Changing a minibinder one or two residues at a time against a DUF523 protein

The site on this target, a DUF523 domain-containing protein from Campylobacterota, is chemically mixed. Loops with small side chains and exposed backbone lie beside nonpolar patches and a few charged residues. A binder has to cover the nonpolar parts while finding partners for any polar groups it takes out of water.

The target sequence: MKKAMISECMLGVACRYDGKSKPLDEKILEKLKEKYELIPFCPESFSLPTPRPPARFIGDRIIDINGIDKTAEFLAGAREALRICKENNIKIFIGKEKSPSCGVKKTSAYVNGCECKCDAPGFTSKLLKEEGIELISEWDLSS

The starting binder, 65 residues long: QSLKSLKRKYKKKWKKYYNKYKKDKQFRNRAKGYYKGMKNAKSKSLLKIIFKVFERFAKQFAKRQ

Predicted complex (target, then binder):
Amino acid sequence: MKKAMISECMLGVACRYDGKSKPLDEKILEKLKEKYELIPFCPESFSLPTPRPPARFIGDRIIDINGIDKTAEFLAGAREALRICKENNIKIFIGKEKSPSCGVKKTSAYVNGCECKCDAPGFTSKLLKEEGIELISEWDLSS
Amino acid sequence: QSLKSLKRKYKKKWKKYYNKYKKDKQFRNRAKGYYKGMKNAKSKSLLKIIFKVFERFAKQFAKRQ
């Protein structure tokens, strides 16, 4: 059975910046478990506290709402995700859309001091894609 | 074994780690996040996946103490 890494919050783990989760629909999750051996990981909670101030892209950097640069922490989480994928022969990552770390089609950025959703992968997803790992959007999952 | 029975078993195992390390704010917050996932899991397979990840986290935390 193929292995796939999946953002932990989509399994119901409360690891998001606000301390909440975003669980997948149960029928969708059941289909995923039939297709893949799921390997959960949360790049942000690996390197940052839970809860934590929300962060967004400003250019190629990750800045939180207090103006603190978190790019190094996001990179550490992304590198750990990659290390796990290489060690376990994981070639698929299922990402949580709009996340600055795990977004596949859309991520979060600041434009003129306002949050927007941008058509670009998040920090972890971008690194994994550059290393040949297939990205699957939560929006493309079907039961 | 029922899902409720398995949740009670994993809650006991979770509690042992929690009580040992809960003074550390980061461990406490992350352990609570996994606990919420286990509490709300609707299948035995999902519950086992979440507990396995929590247990790995707790063991790694213990090595760094």

Every structure and binding outcome here is a computational prediction, with nothing measured. The binder meets the target mainly through its second and third helices. Each variant is built on the best design so far, called the reference, and compared with it.

With N29T and G37T in place, the binder is predicted to bind much worse. In the reference, binder N29 rests against target T50 and hydrogen bonds to its backbone, while binder G37 just grazes target G12 and V13. The variant has no reliable predicted pose. Threonine could crowd the loop at 37 or lose the bond at 29, but the two effects cannot be separated.

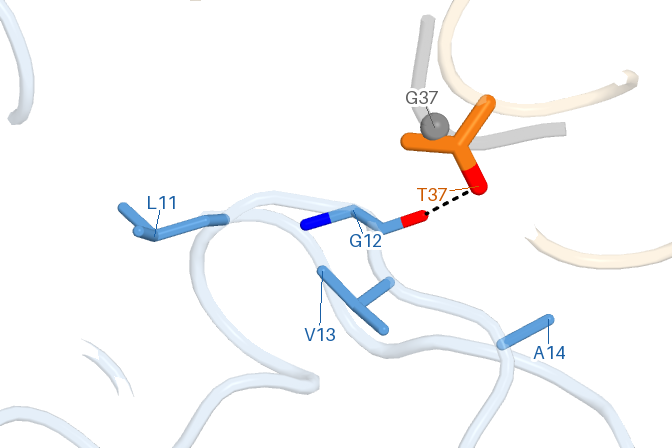
G37T beside target L11, G12, V13 and A14, with the old side chain gray, the new one orange and target residues blue. These views use one predicted model apiece and draw its polar contacts as dashes; some don't hold up in repeat predictions, and the text doesn't count them.

The predicted effect of G37A with S45L is far weaker binding, again without a dependable pose. Leucine cannot make the hydrogen bond that binder S45 makes to target K33. Both variants so far also replace binder G37, which hints at little room there, though neither tests that alone.

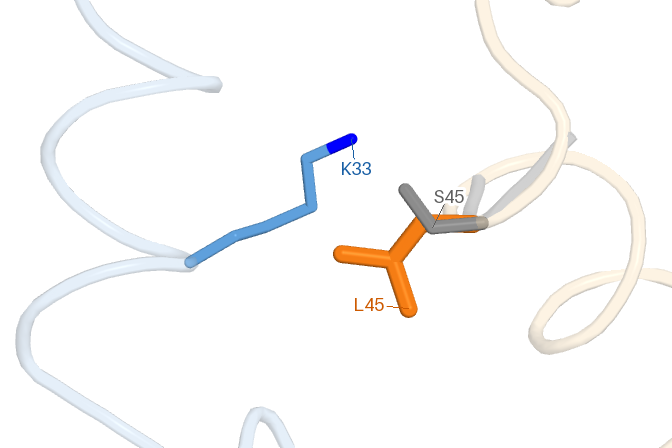
S45L near target K33, with the variant laid onto the earlier pose.

Following L46M, the binder is expected to hold the target much less tightly. Binder L46 lies against target L11 and L29, and with methionine no trustworthy pose emerges. Perhaps this patch suits a branched leucine better than a longer, more flexible chain.

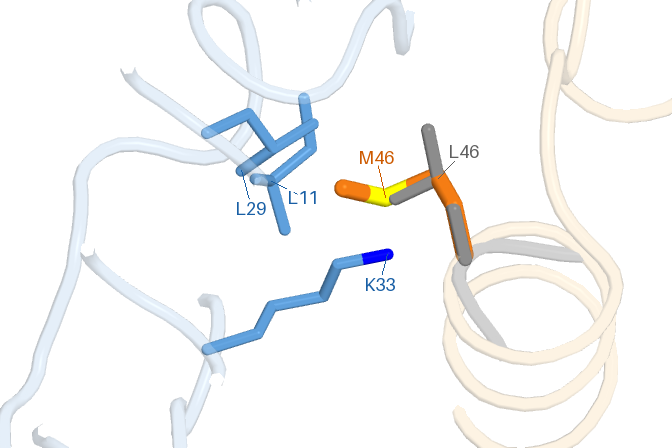
L46M near target L11, L29 and K33, laid onto the earlier pose.

Relative to the reference, S45R with I49V makes the predicted interaction much weaker, and the pose is uncertain. Arginine would put a positive charge near target K33, the old serine's partner, and valine shortens the side chain touching target P40. Either could be responsible.

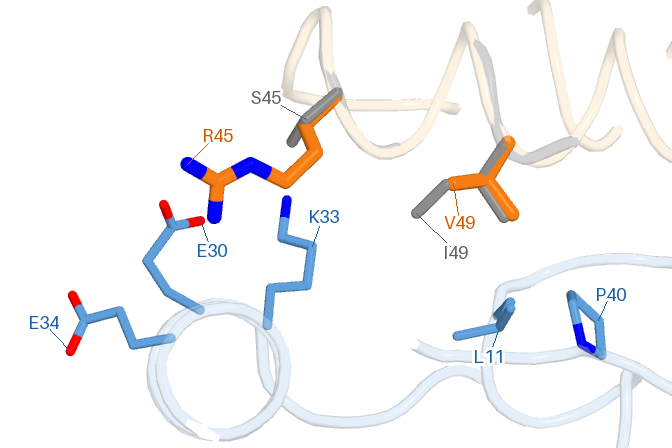
S45R and I49V near target L11, K33 and P40, laid onto the earlier pose.

When K63R is modeled, the complex is stabilized. Neither lysine nor arginine at this spot, late in the binder's third helix, keeps a steady contact with the target, so the contacts do not explain the gain. K63R is carried into the new reference.

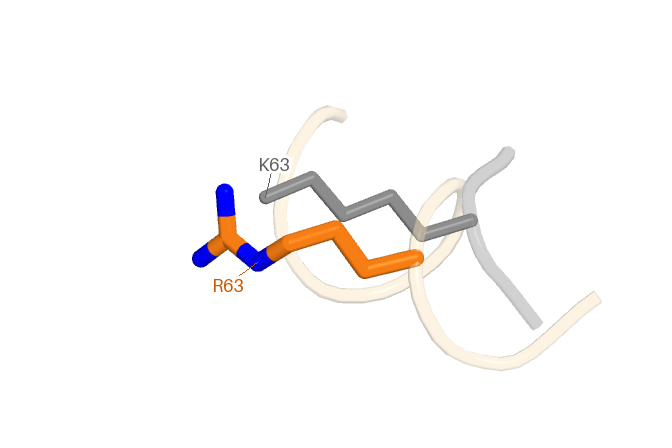
K63R, with no target residue close enough to draw.

With G33E, the binder is expected to bind worse. Binder position 33, in the second helix, keeps its backbone hydrogen bond to target A14. The glutamate adds packing against target A14, C15 and T50 and hydrogen bonds to target S45 and T50. The pose shifts, giving binder R30 a salt bridge to target E8, but binder K42, S43 and L46 lose their contacts with target E26, K33 and L29, respectively. Those losses may outweigh the gains, and the reference stays.

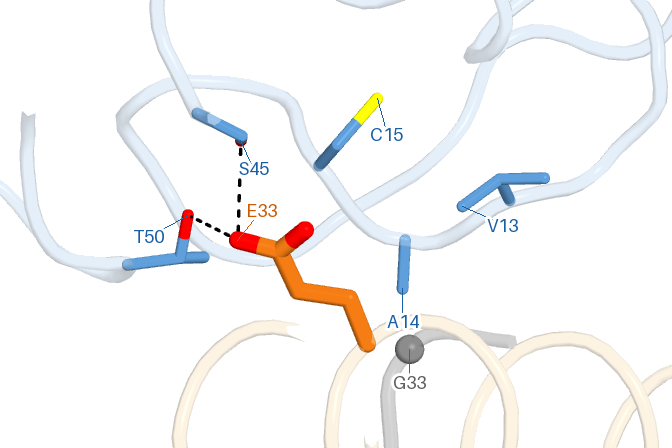
G33E among target V13, A14, C15, S45 and T50.

The computed effect of I50V is much weaker binding. Binder position 50, in the third helix, touches target V13 with either side chain. Valine is one carbon shorter and may fit less snugly in this pose, but the contacts do not account for so large a drop.

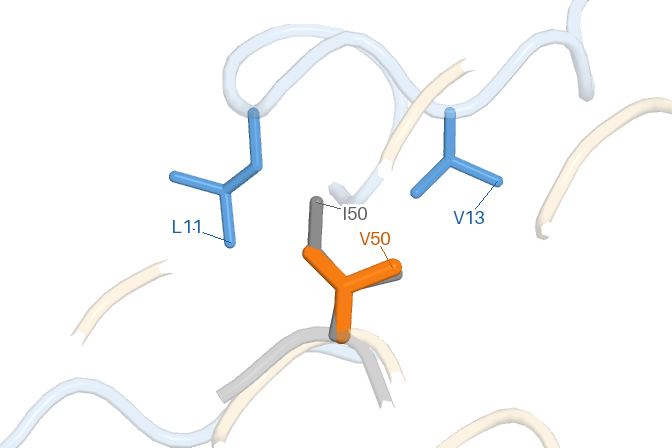
I50V beside target L11 and V13.

Following I49T, the binder is predicted to bind far less tightly. Binder I49 leans on target P40, whereas threonine gives that up and hydrogen bonds to target K33, which loses its bond to binder S43. The variant seems to sacrifice nonpolar contact merely to hand the lysine a different partner.

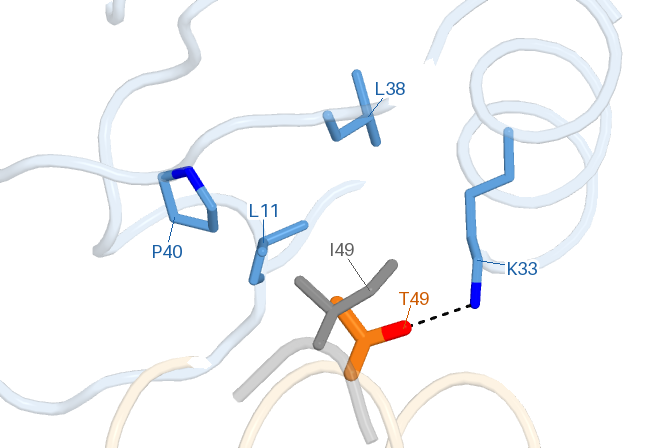
I49T near target L11, K33, L38 and P40.

Relative to the reference, Q26T makes the modeled interaction much weaker. Binder Q26, in the second helix, lies against target P49, while threonine makes no lasting contact. The position probably needs a longer side chain to reach the target.

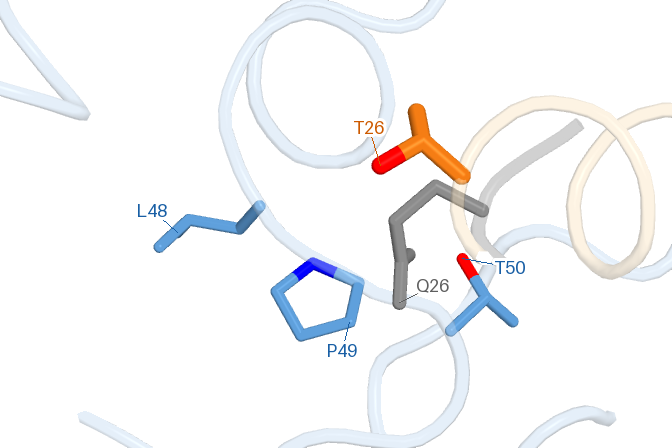
Q26T near target L48, P49 and T50.

When I49V is modeled alone, the complex is strongly destabilized. Valine still touches target P40, but with less nonpolar surface to offer. Taken with I49T, this suggests that the full bulk of isoleucine matters, and this change could by itself explain the poor showing of the earlier pair with S45R.

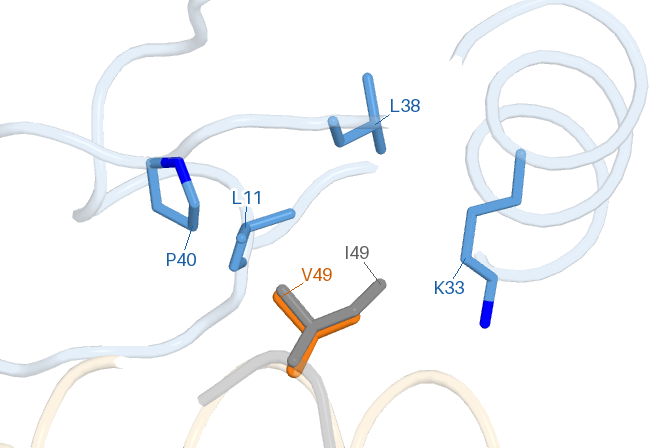
I49V near target L11, K33, L38 and P40.

With Q26Y and G33E together, the binder is predicted to bind better. Binder position 26 trades target P49 for target F46, a natural partner for an aromatic ring. Binder E33 makes the same contacts as when tried alone, and the pose again shifts. Binder R30 pairs with target E8, binder K36 bonds to the backbone of target G19, and binder L46 settles against target P23. Some contacts go, including those of binder K42 and S43 with target E26 and K33.

Since G33E alone is predicted to hurt, the tyrosine makes the difference on this background, perhaps by anchoring the shifted pose. Q26Y is not tested without the glutamate. Both changes enter the reference.

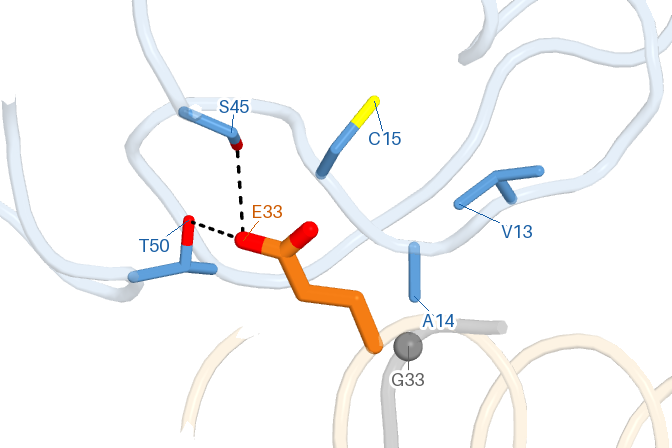
G33E among target V13, A14, C15, S45 and T50.

The expected effect of E33Y is far weaker binding. Binder E33 ties the target's A14 loop to target S45 and T50. Tyrosine instead sits against target F41, S45 and F46 and bonds to target E8 and the backbone of C42, with the binder in a different pose. The ring is presumably too bulky for the glutamate's niche.

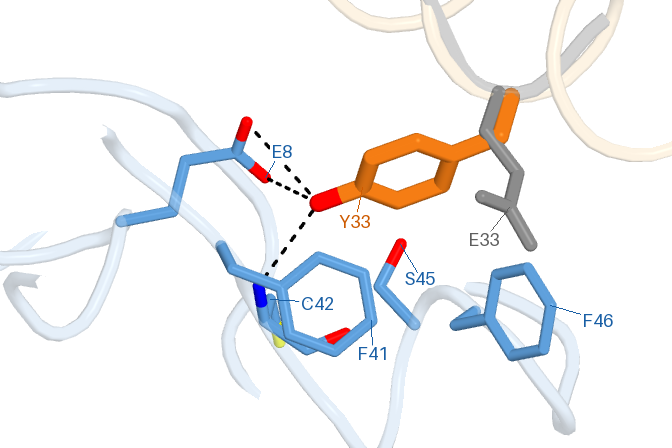
E33Y near target E8, F41, C42, S45 and F46, with the old binder laid onto the new pose.

Following R56G, the binder is expected to bind less tightly. Binder R56 only brushes target L38, I39 and P40, and glycine loses even that. Binder I49 picks up target L29 and K33, evidently without making up for it. Glycine may also loosen the third helix.

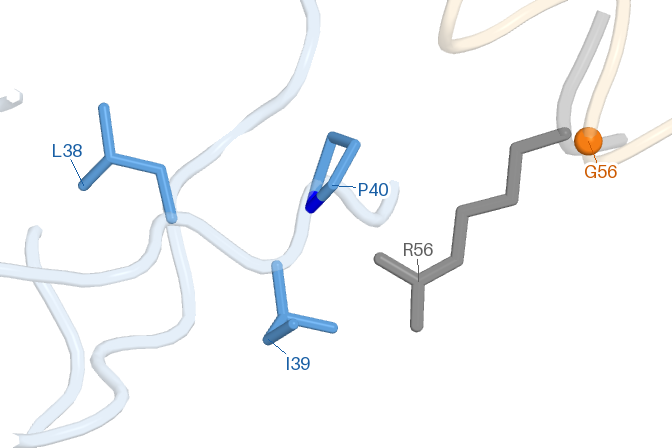
R56G beside target L38, I39 and P40.

Relative to the reference, N29H makes the predicted interaction stronger. In the shifted pose, binder N29 has only a glancing contact with target P49. Histidine lies against target P49 and T50 and hydrogen bonds to the backbone of target S45 and L48. A flat ring with polar nitrogens seems well matched to a loop offering both proline and exposed backbone. Binder I49 loses target L11, but the variant becomes the reference.

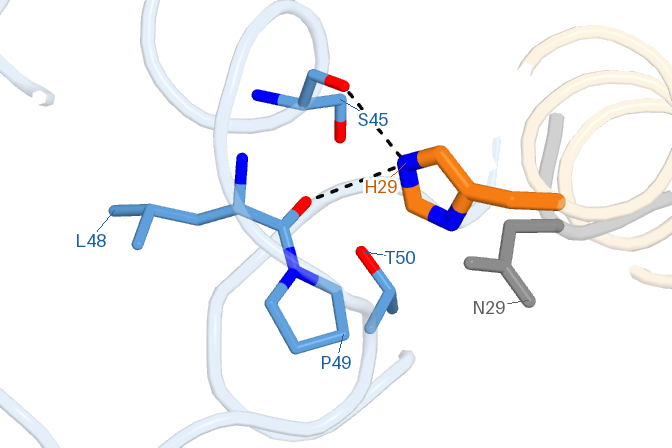
N29H among target S45, L48, P49 and T50.

When L46Q is modeled, the complex is about as stable as before. Binder L46 rests on target P23, while glutamine only skims target G12, P23 and E26. Binder I49 gains target L29 and binder R56 gains target P40, which may compensate. Position 46 looks more forgiving than it did with L46M, possibly because the pose has moved. The reference keeps leucine.

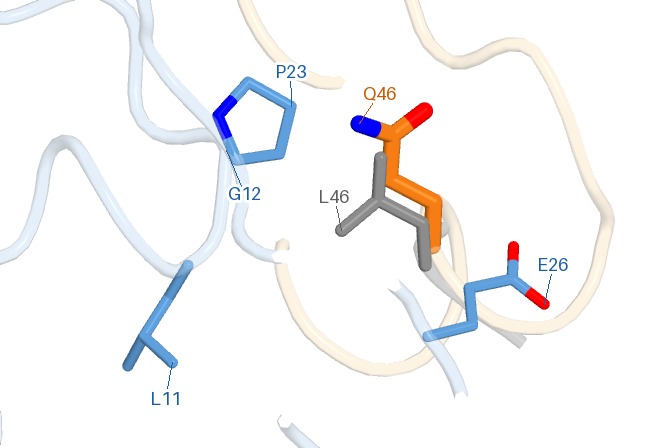
L46Q near target L11, G12, P23 and E26.

With H29N and E33S, the binder is predicted to bind much worse. Asparagine touches target P49 and bonds to the backbone of T50, but lacks the histidine's bonds to target S45 and L48. Serine keeps hold of target A14 and C15 but no longer bonds to target S45 or T50. Undoing N29H should cost something, and the size of the drop suggests that the shorter side chain at 33 costs something too.

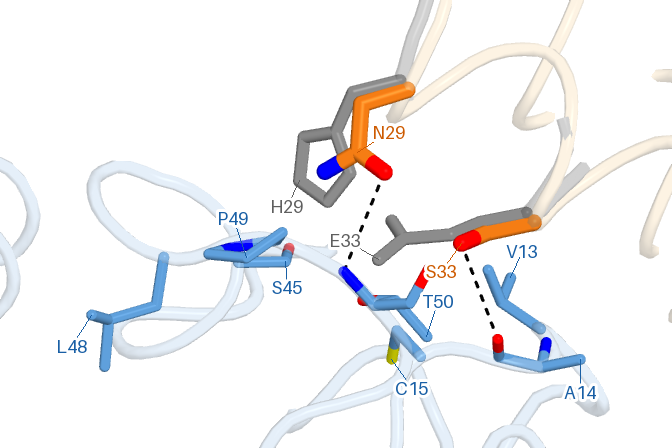
H29N and E33S among target A14, C15, S45, L48, P49 and T50.

The predicted effect of I50V on the present reference is stronger binding, although the same change was strongly unfavorable earlier. Binder position 50 now faces target G12 rather than V13, and both side chains touch it. With valine, binder I49 regains target L11 and binder R56 closes on target P40, so the smaller residue may let the third helix sit nearer. I50V is carried forward.

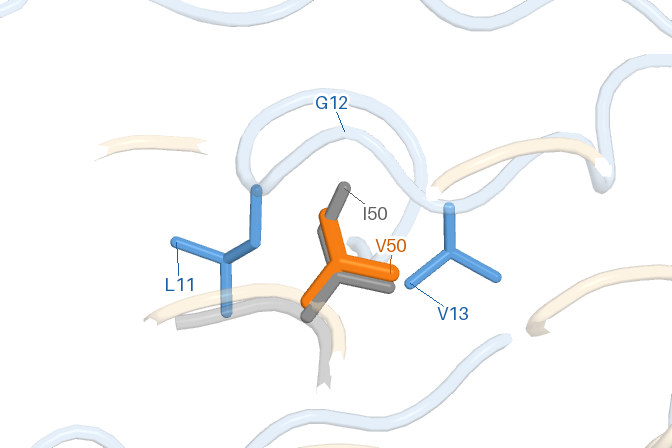
I50V beside target L11, G12 and V13.

Following E33W, the binder is predicted to bind far less tightly, and no convincing pose is found. Tryptophan cannot mimic the carboxylate's bonds to target S45 and T50 and, like tyrosine, is probably too large here.

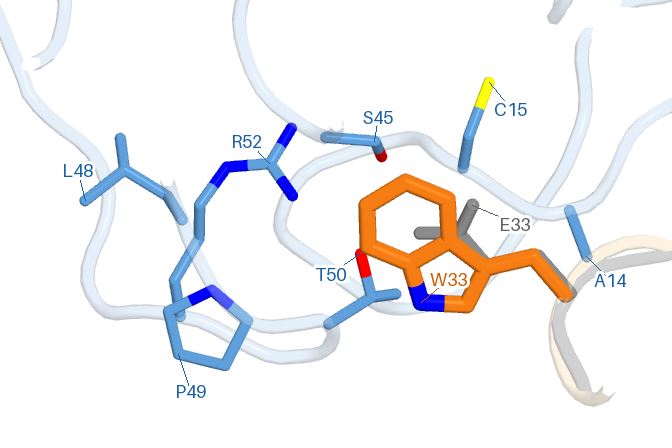
E33W near target A14, C15, S45 and T50, laid onto the earlier pose.

The best design overall carries Q26Y, N29H, G33E, I50V and K63R. It is predicted to bind far better than the start, with a confidently modeled interface.

Its sequence: QSLKSLKRKYKKKWKKYYNKYKKDKYFRHRAKEYYKGMKNAKSKSLLKIVFKVFERFAKQFARRQ

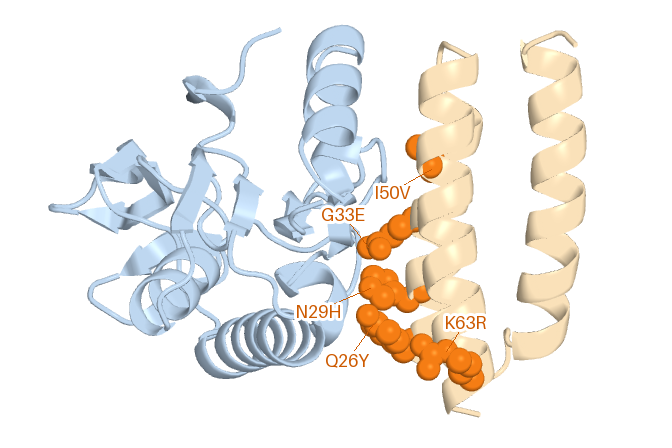
The final complex, with the target pale blue, the binder pale orange and the side chains that differ from the start as orange spheres.

The predictions favor a second helix that combines packing with hydrogen bonds. That means tyrosine at binder 26 against target F46, histidine at 29 along the target's S45 to T50 stretch, and glutamate at 33 reaching target A14, S45 and T50. The glutamate is favored only in designs that also carry Y26. Binder R30 and Y34 supply partners for target E8, and binder K36 reaches the backbone of target G19.

On the third helix, they favor nonpolar side chains sized to the pose: isoleucine at binder 49 against target L11, and valine at 50 once it faces target G12. Binder V53 and R56 cover target P40, and position 46 accepts leucine or glutamine in the shifted pose. Arginine is preferred at 63, for no visible reason. Binder R64 remains near target R83, a like-charge pairing that is untested.

The predictions disfavor aromatic residues at binder 33, threonine at 26, smaller or polar residues at 49, glycine at 56 and, in the starting pose, methionine at 46. Replacing binder G37 or S45 also looks risky, though the evidence comes only from paired changes. These preferences depend on the pose, so a change deserves another look whenever the binder shifts.